User: What surface does this nanobody cover on its target, an Spx/MgsR family transcriptional regulator from Aliidiomarina?

Target: MTTVVFGIKNCDSVKKARRWLEQHDIAYEFSDFRDEQPNRERIHSWIEIVGLDTLVNKRSTTFRQLTPEQQQAQDIETWVELIEQQPTLIKRPLLKHDGRLTCGFKPAVYEDLFNV

Starting nanobody: QVQLVESGGGSVQAGGSLRLSCAASGRTDGIYAMAWFRQAPGKERENVAVINEDGDPKYYAESVKGRFTISRDNAKNTVYLQMNSLKPEDTAVYYCAATEDDDGEYYRREYYFYWGQGTQVTVSS

Predicted starting complex, target first:
């Protein structure tokens, strides 16, 4: 079973999630979006699993810098392109565990995912 | 909108202390992090210290570690910067800033959406 945390290493929420995993002795890999940019196929898969409203962080600085037209886009292919160019649109951390995918860090969600 | 008002600036001799305050008002329930920045004449504005919504300090500039302490009083929606052992190079306009971005790298200036007018701190030899 592979557990992967995606995000930006210096983001507070990512640090909190990694600490939680370490405190519970859960092995995981960390993938920083600035080092390992997700490709279009991966982004498409993430949108299909969690949906655009969950994956895209509308509170992010990256989202605020989009044009109004981009912010209001409805089609998946436009968002795949935007996210590929600017992965900081993704709500962090993105956790992949045993075929499940979550955005953001909440201890209760992680407790359910890992049966602790 | 969010309004930020700084106070507590002034002149002090080297080795002295000052305490800056930043009162936040307006729609403050969306604020995730608050920070102090400073700008000396002829220099770019630099981050000094950051505190998150839980009251945890998240960043100090290397030049101020051990001398400056950021804190907050949630009941008053106020953030403080305690500045001890002040040096002439601490002379600057100090700005309070706030962000709603809950995923940011908060030491970076571009992550801050709201800014105060600034308060002058002058440290003489």
């Amino acid at each position: 079973m592979t557990t992967v945390v995606f995000g930006i290493k210096n983001c507070d929420s990512v640090k909190k999630a990694r600490r939680w995993l370490e405190q519970h002795d859960i092995a995981y890999e960390f993938s920083d979006f600035r080092d390992e940019q997700p490709n279009r196929e991966r982004i498409h898969s993430w949108i299909e699993i969690v949906g655009l409203d969950t994956l895209v962080n509308k509170r992010s600085t990256t989202f605020r810098q989009l044009t109004p037209e981009q912010q209001q886009a409805q089609d998946i292919e436009t968002w795949v392109e935007l996210i590929e160019q600017q992965p900081t649109l993704i709500k962090r951390p993105l956790l992949k565990h045993d075929g499940r995918l979550t955005c953001g860090f909440k201890p209760a969600v992680y407790e359910d995912l890992f049966n602790v | 909108q969010v309004q930020l008002v700084e106070s507590g600036g002034g002149s002090v001799q080297a080795g002295g202390s000052l305490r800056l305050s930043c009162a936040a008002s307006g729609r403050t329930d969306g604020i995730y992090a608050m920070a102090w920045f400073r700008q000396a004449p002829g220099k770019e504005r630099e981050n000094v210290a950051v505190i998150n919504e839980d009251g945890d300090p998240k960043y100090y500039a290397e030049s101020v570690k051990g001398r400056f302490t950021i804190s907050r009083d949630n009941a008053k929606n106020t953030v403080y910067l305690q500045m001890n052992s002040l040096k002439p190079e601490d002379t600057a306009v100090y700005y309070c800033a706030a962000t709603e971005d809950d995923d940011g790298e908060y030491y970076r200036r571009e992550y801050y959406f709201y800014w105060g007018q600034g308060t002058q701190v002058t440290v003489s030899s």

Advisor: It covers a largely basic patch of loops and helices, including target Arg34, Arg59, Arg64, Lys91 and Arg92, with acidic Asp12 alongside. The binder's CDR3 makes most of the contacts. Numbering is sequential along each chain, without an antibody scheme. All structures and binding changes here are computed, and none is confirmed by measurement. Each step mutates the binder and is compared with the reference, the best design so far.

User: What does Tyr114Leu do in CDR3?

Advisor: Tyr114 only grazes target Arg64. Predicted affinity decreases sharply, and the variant cannot be placed reliably. So slight a contact does not explain this; the ring may support the loop's shape.

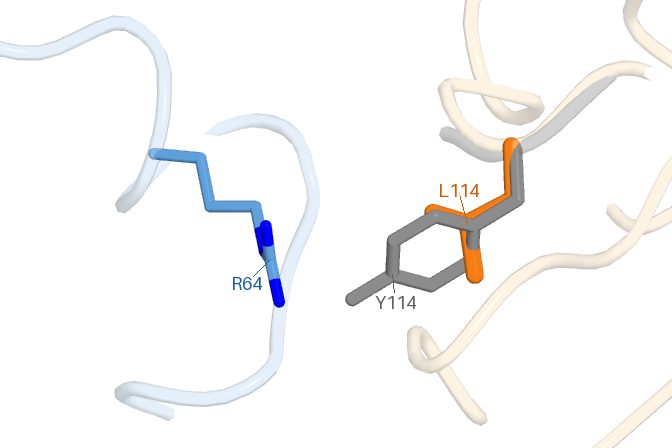
Tyr114Leu is overlaid on the earlier pose near target Arg64, with the old side chain gray, the new one orange and target residues blue. Only one of the repeated predictions is pictured each time, with dashes for its possible hydrogen bonds; only those that persist from model to model count as bonds in the text.

User: And Tyr107Asp?

Advisor: This CDR3 tyrosine brushes target Asn10. The modelled interaction gets weaker. Aspartate finds no lasting partner, and binder Asp102 loses its salt bridge to target Lys91, suggesting that the ring helps position its neighbors.

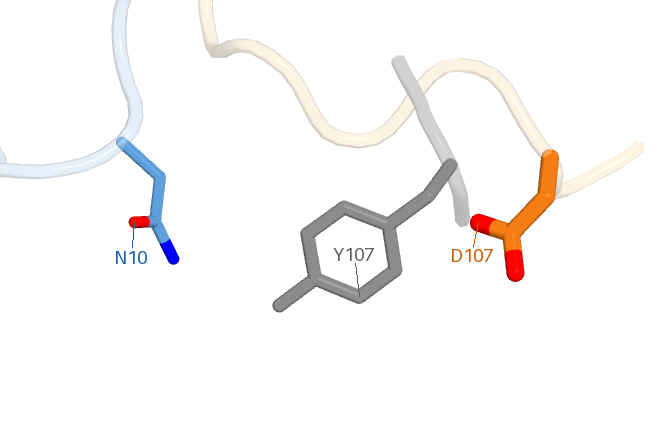
Tyr107Asp is shown with target Asn10.

User: What about Lys58Leu in CDR2?

Advisor: Binder Lys58 rests against target Asp12 and forms a salt bridge with it. Predicted affinity is essentially unchanged, so the reference stays. Leucine keeps the packing, while binder Tyr32 gains a hydrogen bond to target Lys16. The charge appears dispensable.

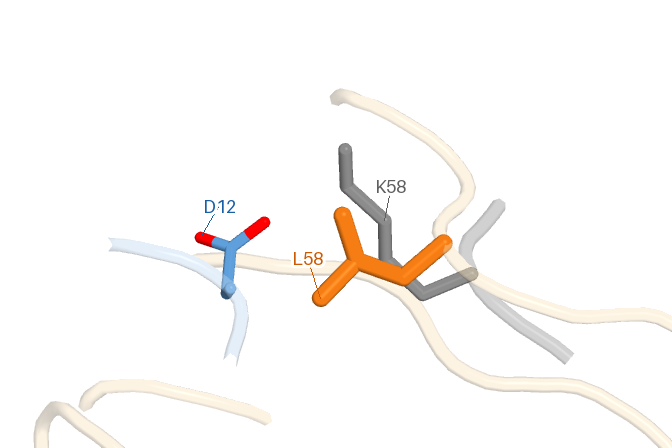
Lys58Leu is shown with target Asp12.

User: How does Asp103Glu fare?

Advisor: Asp103, in CDR3, hydrogen-bonds to target Ser13 and Asn57, and meets target Arg92 through packing and backbone hydrogen bonds. The modelled interface holds about level, and the mutation is not kept. Glutamate loses Ser13 but packs against target Lys91 and adds a salt bridge to Arg92, plausibly an even trade.

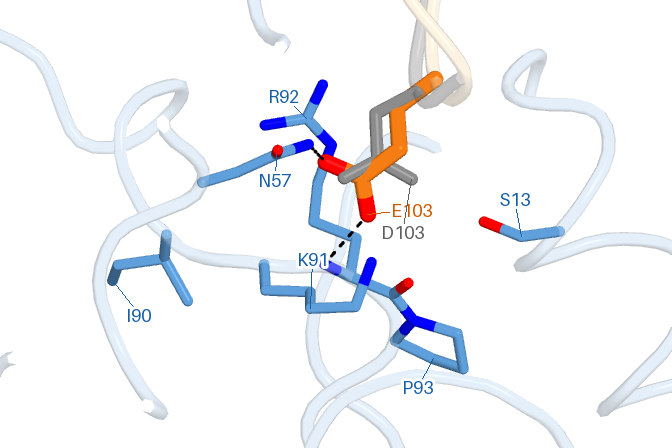
Asp103Glu is shown with target Ser13, Asn57, Lys91 and Arg92.

User: What happens with Tyr106Lys?

Advisor: The CDR3 ring lies against target Asp12. The modelled interface deteriorates badly, leaving no dependable binding geometry. Lysine could in principle pair with aspartate, but the ring's broad surface probably matters more.

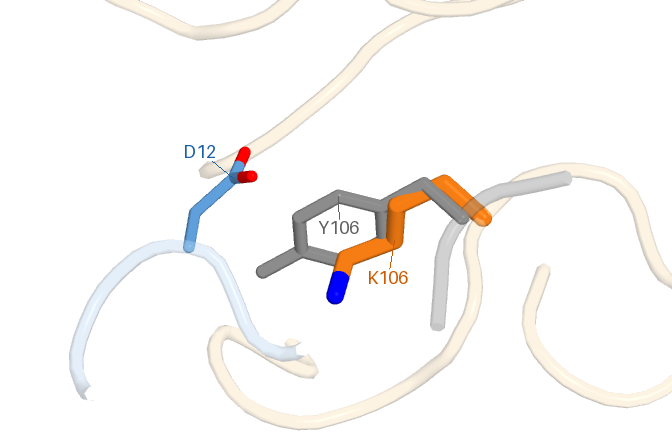
Tyr106Lys is shown with target Asp12.

User: And next door, Glu105Tyr?

Advisor: Glu105 lies against target Ile8 and Asn10 and makes a salt bridge with target Arg34. Predicted affinity decreases steeply, and the binder's placement becomes uncertain. Losing the charge pair is a likely cause, though the added bulk could contribute.

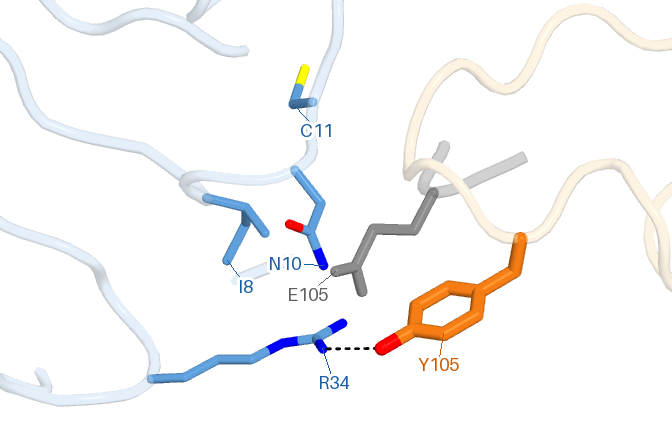
Glu105Tyr is shown with target Ile8, Asn10, Cys11 and Arg34.

User: What does Tyr111Lys give?

Advisor: Tyr111, also in CDR3, leans on target Thr61. The modelled interaction gets much weaker, with no trustworthy arrangement of the complex. A positive charge may be unwelcome so near target Arg34.

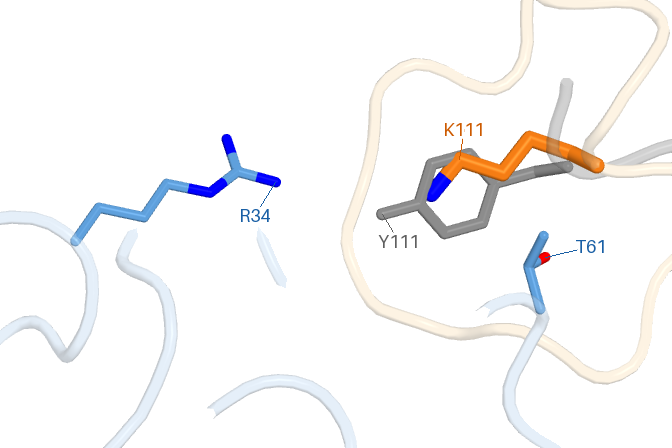
Tyr111Lys is shown with target Arg34 and Thr61.

User: What about Asp103Ser?

Advisor: This replaces the aspartate that engages target Ser13, Asn57 and Arg92. Predicted affinity decreases. Serine only skims target Ile8, Asn10, Cys11 and Arg92, and the binder shifts. Its Glu53 gains a salt bridge to target Lys16, but its Gly30 loses a backbone hydrogen bond to target Arg59. Since glutamate is tolerated, the carboxylate probably anchors the loop.

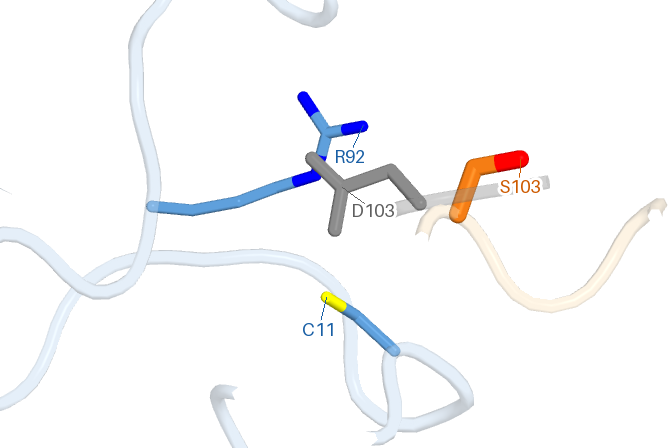
Asp103Ser is shown with target Cys11 and Arg92, with the old binder overlaid on the new pose.

User: How does Tyr111Val compare?

Advisor: It removes the ring resting on target Thr61. The modelled interaction stays about as strong, and the reference stands. Valine hardly reaches Thr61, and binder Asp102 loses its salt bridge to target Arg59. A small nonpolar side chain seems sufficient here.

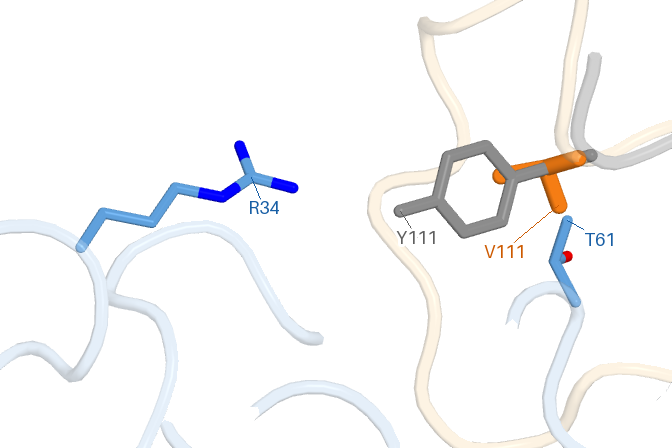
Tyr111Val is shown with target Arg34 and Thr61.

User: And Tyr111His?

Advisor: The same tyrosine on target Thr61 gives way to a smaller ring. The modelled interface deteriorates severely, and no convincing complex emerges. Taken with lysine and valine, this suggests that the position tolerates hydrophobic surface better than polar side chains able to carry positive charge.

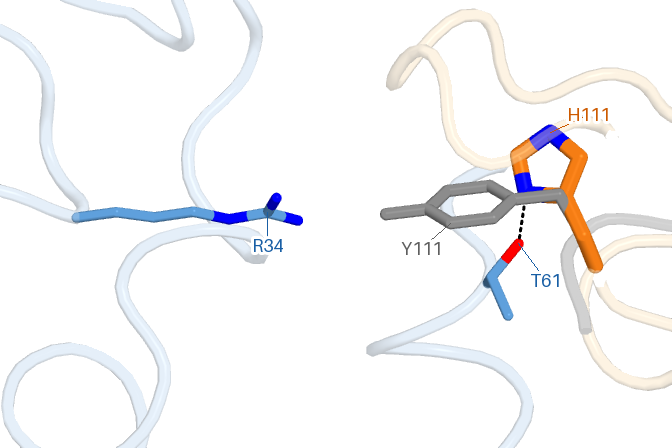
Tyr111His is shown with target Arg34 and Thr61.

User: What does Gly104Glu do?

Advisor: This CDR3 glycine makes glancing contact with target Cys11. Predicted affinity decreases greatly, and the binding geometry is unresolved. There may be no room for a side chain, or the turn may need glycine's backbone freedom.

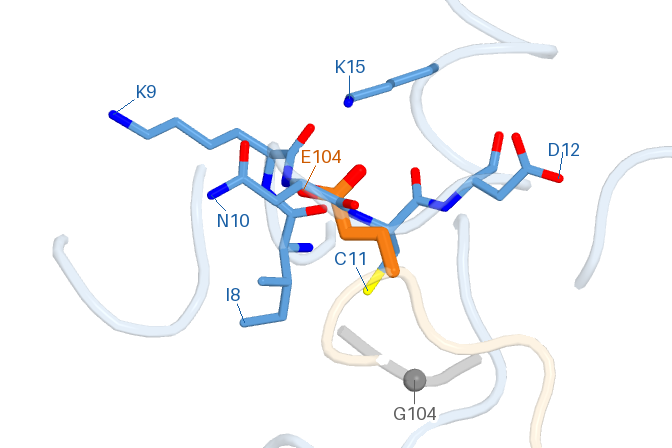
Gly104Glu is overlaid on the earlier pose near target Asn10, Cys11 and Asp12.

User: What about Asp101Tyr?

Advisor: Asp101, in CDR3, sits against target Ser60 and Thr61, hydrogen-bonding to the threonine's backbone and side chain. The modelled interaction gets far weaker, without a reliable placement. A large ring probably cannot reproduce that compact polar fit.

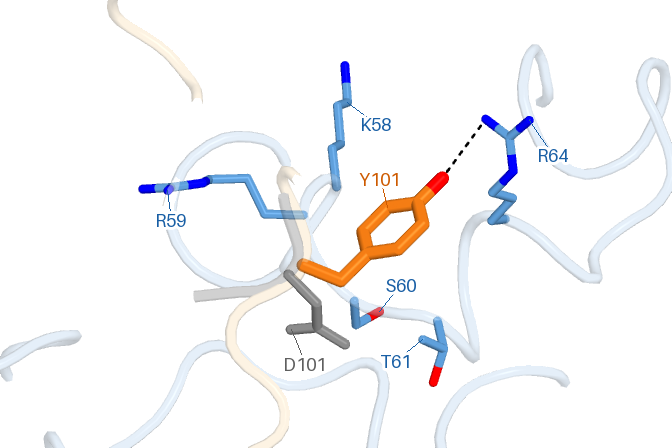
Asp101Tyr is shown with target Arg59, Ser60, Thr61 and Arg64.

User: And the smaller Asp101Val?

Advisor: It replaces the same carboxylate bonded to target Thr61. Predicted affinity decreases drastically, and the complex is again poorly defined. Valine is near aspartate in size, so the loss of hydrogen bonding and charge likely explains both results better than bulk does.

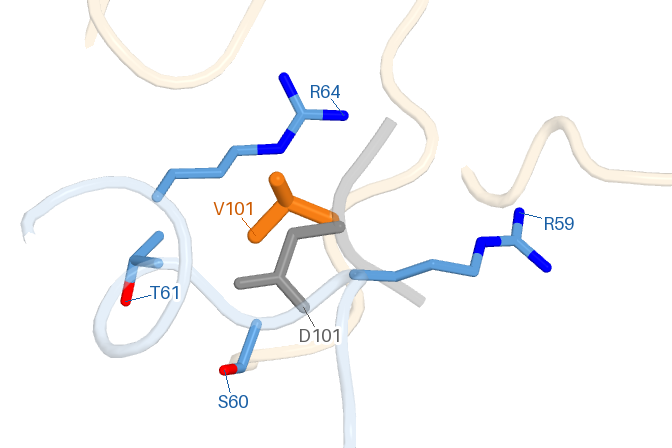
Asp101Val is shown with target Arg59, Ser60, Thr61 and Arg64.

User: What happens with Asp103His?

Advisor: The aspartate starts among target Ser13, Asn57 and Arg92. The modelled interface deteriorates heavily, with no credible docking arrangement. Histidine lacks the negative charge, as serine does, and its ring may also crowd the site.

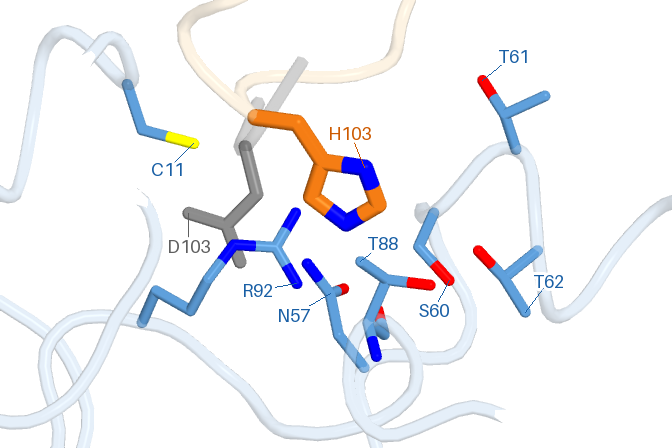
Asp103His is overlaid on the earlier pose near target Cys11, Asn57 and Arg92.

User: And Arg109Glu?

Advisor: This CDR3 arginine has no persistent contact with the target. Predicted affinity increases, and the variant becomes the reference. Glutamate has no lasting partner either, and binder Lys58 stops packing against target Asp12, so contacts do not explain the gain. A more negative loop may suit the basic patch at a distance.

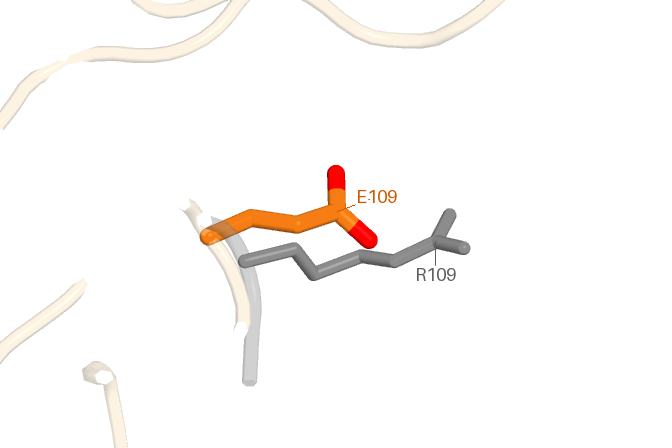
Arg109Glu is shown with no target residue close enough to draw.

User: What does Phe113Trp do on that background?

Advisor: Phe113, in CDR3, lies against target Thr61 and Arg64. The modelled interaction gets stronger, so this mutation is carried forward too. Tryptophan extends the packing to target Arg59 and hydrogen-bonds to Thr61. Binder Gly104 gains a backbone hydrogen bond with target Asp12, while binder Glu100 loses its salt bridge to Arg64. The broader ring and its NH probably fit this surface better.

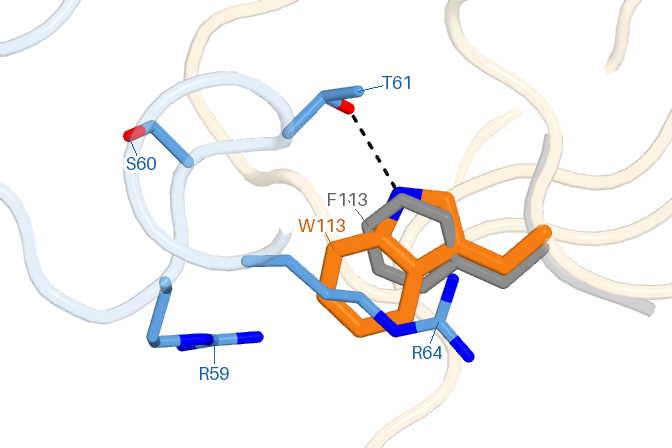
Phe113Trp is shown with target Arg59, Ser60, Thr61 and Arg64.

User: What about Trp113Tyr?

Advisor: Tryptophan spans target Arg59, Thr61 and Arg64. Predicted affinity decreases substantially, so the reference keeps it. Tyrosine hydrogen-bonds to the backbone of Arg59 and Thr61 but packs only against Thr61 and Arg64. Binder Gly104, Glu105 and Tyr107 also lose contacts with target Asp12, Cys11 and Asn10, respectively. Backbone bonds apparently cannot substitute for the indole's fit.

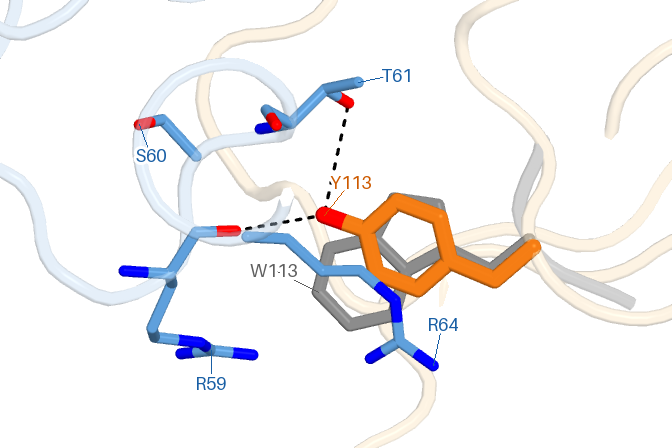
Trp113Tyr is shown with target Arg59, Ser60, Thr61 and Arg64.

User: And Lys58Ile?

Advisor: In the current reference, binder Lys58 meets target Asp12 through its salt bridge alone. The modelled interface improves, making this the new reference. Isoleucine packs against Asp12, binder Asn52 gains a hydrogen bond to it, and binder Asp103 gains a salt bridge to target Lys91, although the Gly104 backbone bond is lost. Nonpolar packing seems able to replace the charge pair. Leucine's neutral result comes from a different background, so isoleucine's shape cannot be singled out as the reason.

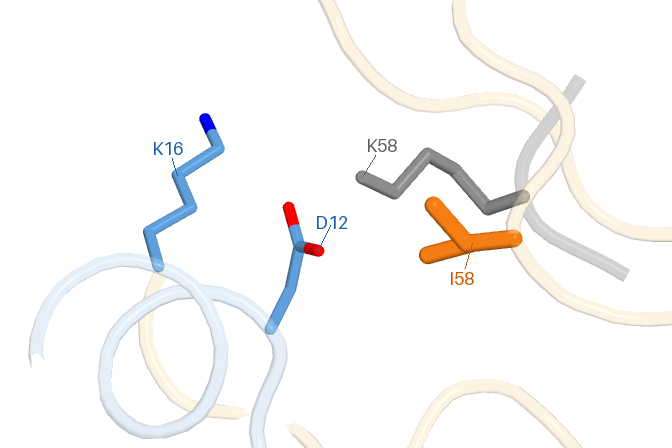
Lys58Ile is shown with target Asp12 and Lys16.

User: Which design is best overall?

Advisor: The one combining Arg109Glu, Phe113Trp and Lys58Ile. Its modelled interaction is far stronger than the starting nanobody's, and its interface is predicted with confidence.

Final nanobody: QVQLVESGGGSVQAGGSLRLSCAASGRTDGIYAMAWFRQAPGKERENVAVINEDGDPIYYAESVKGRFTISRDNAKNTVYLQMNSLKPEDTAVYYCAATEDDDGEYYREEYYWYWGQGTQVTVSS

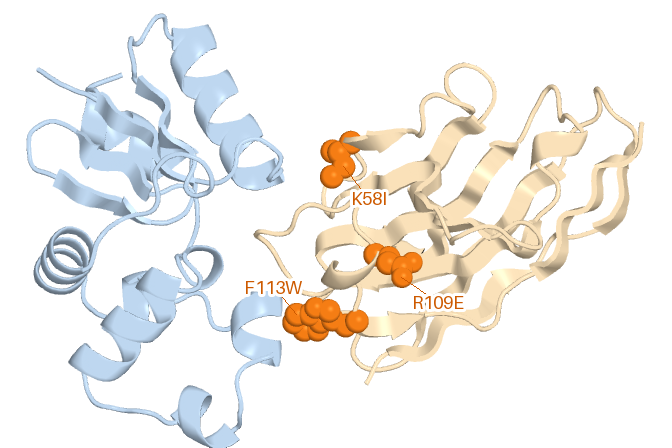
The whole final complex is shown with the target pale blue, the binder pale orange and the side chains changed by Lys58Ile, Arg109Glu and Phe113Trp as orange spheres.

User: What does this target want from a binder?

Advisor: The predictions favor an acidic CDR3 core. Binder Asp101 bonds to target Thr61, an aspartate or glutamate at binder position 103 engages target Asn57 and Arg92, and binder Glu105 pairs with target Arg34. Binder Asp102 bridges target Arg59 and Lys91, though no mutation tests it.

Around that core, they favor binder Trp113 across target Arg59 and Arg64, Tyr106 and Ile58 against target Asp12, and tyrosine or valine at 111. Glutamate is preferred to arginine at 109, despite having no steady target contact.

They argue against removing the acids at binder positions 101, 103 and 105, or placing lysine at 106, lysine or histidine at 111, or tyrosine at 113. They also favor keeping binder Gly104, Tyr107 and Tyr114, whose light starting contacts understate the predicted cost of the replacements tried.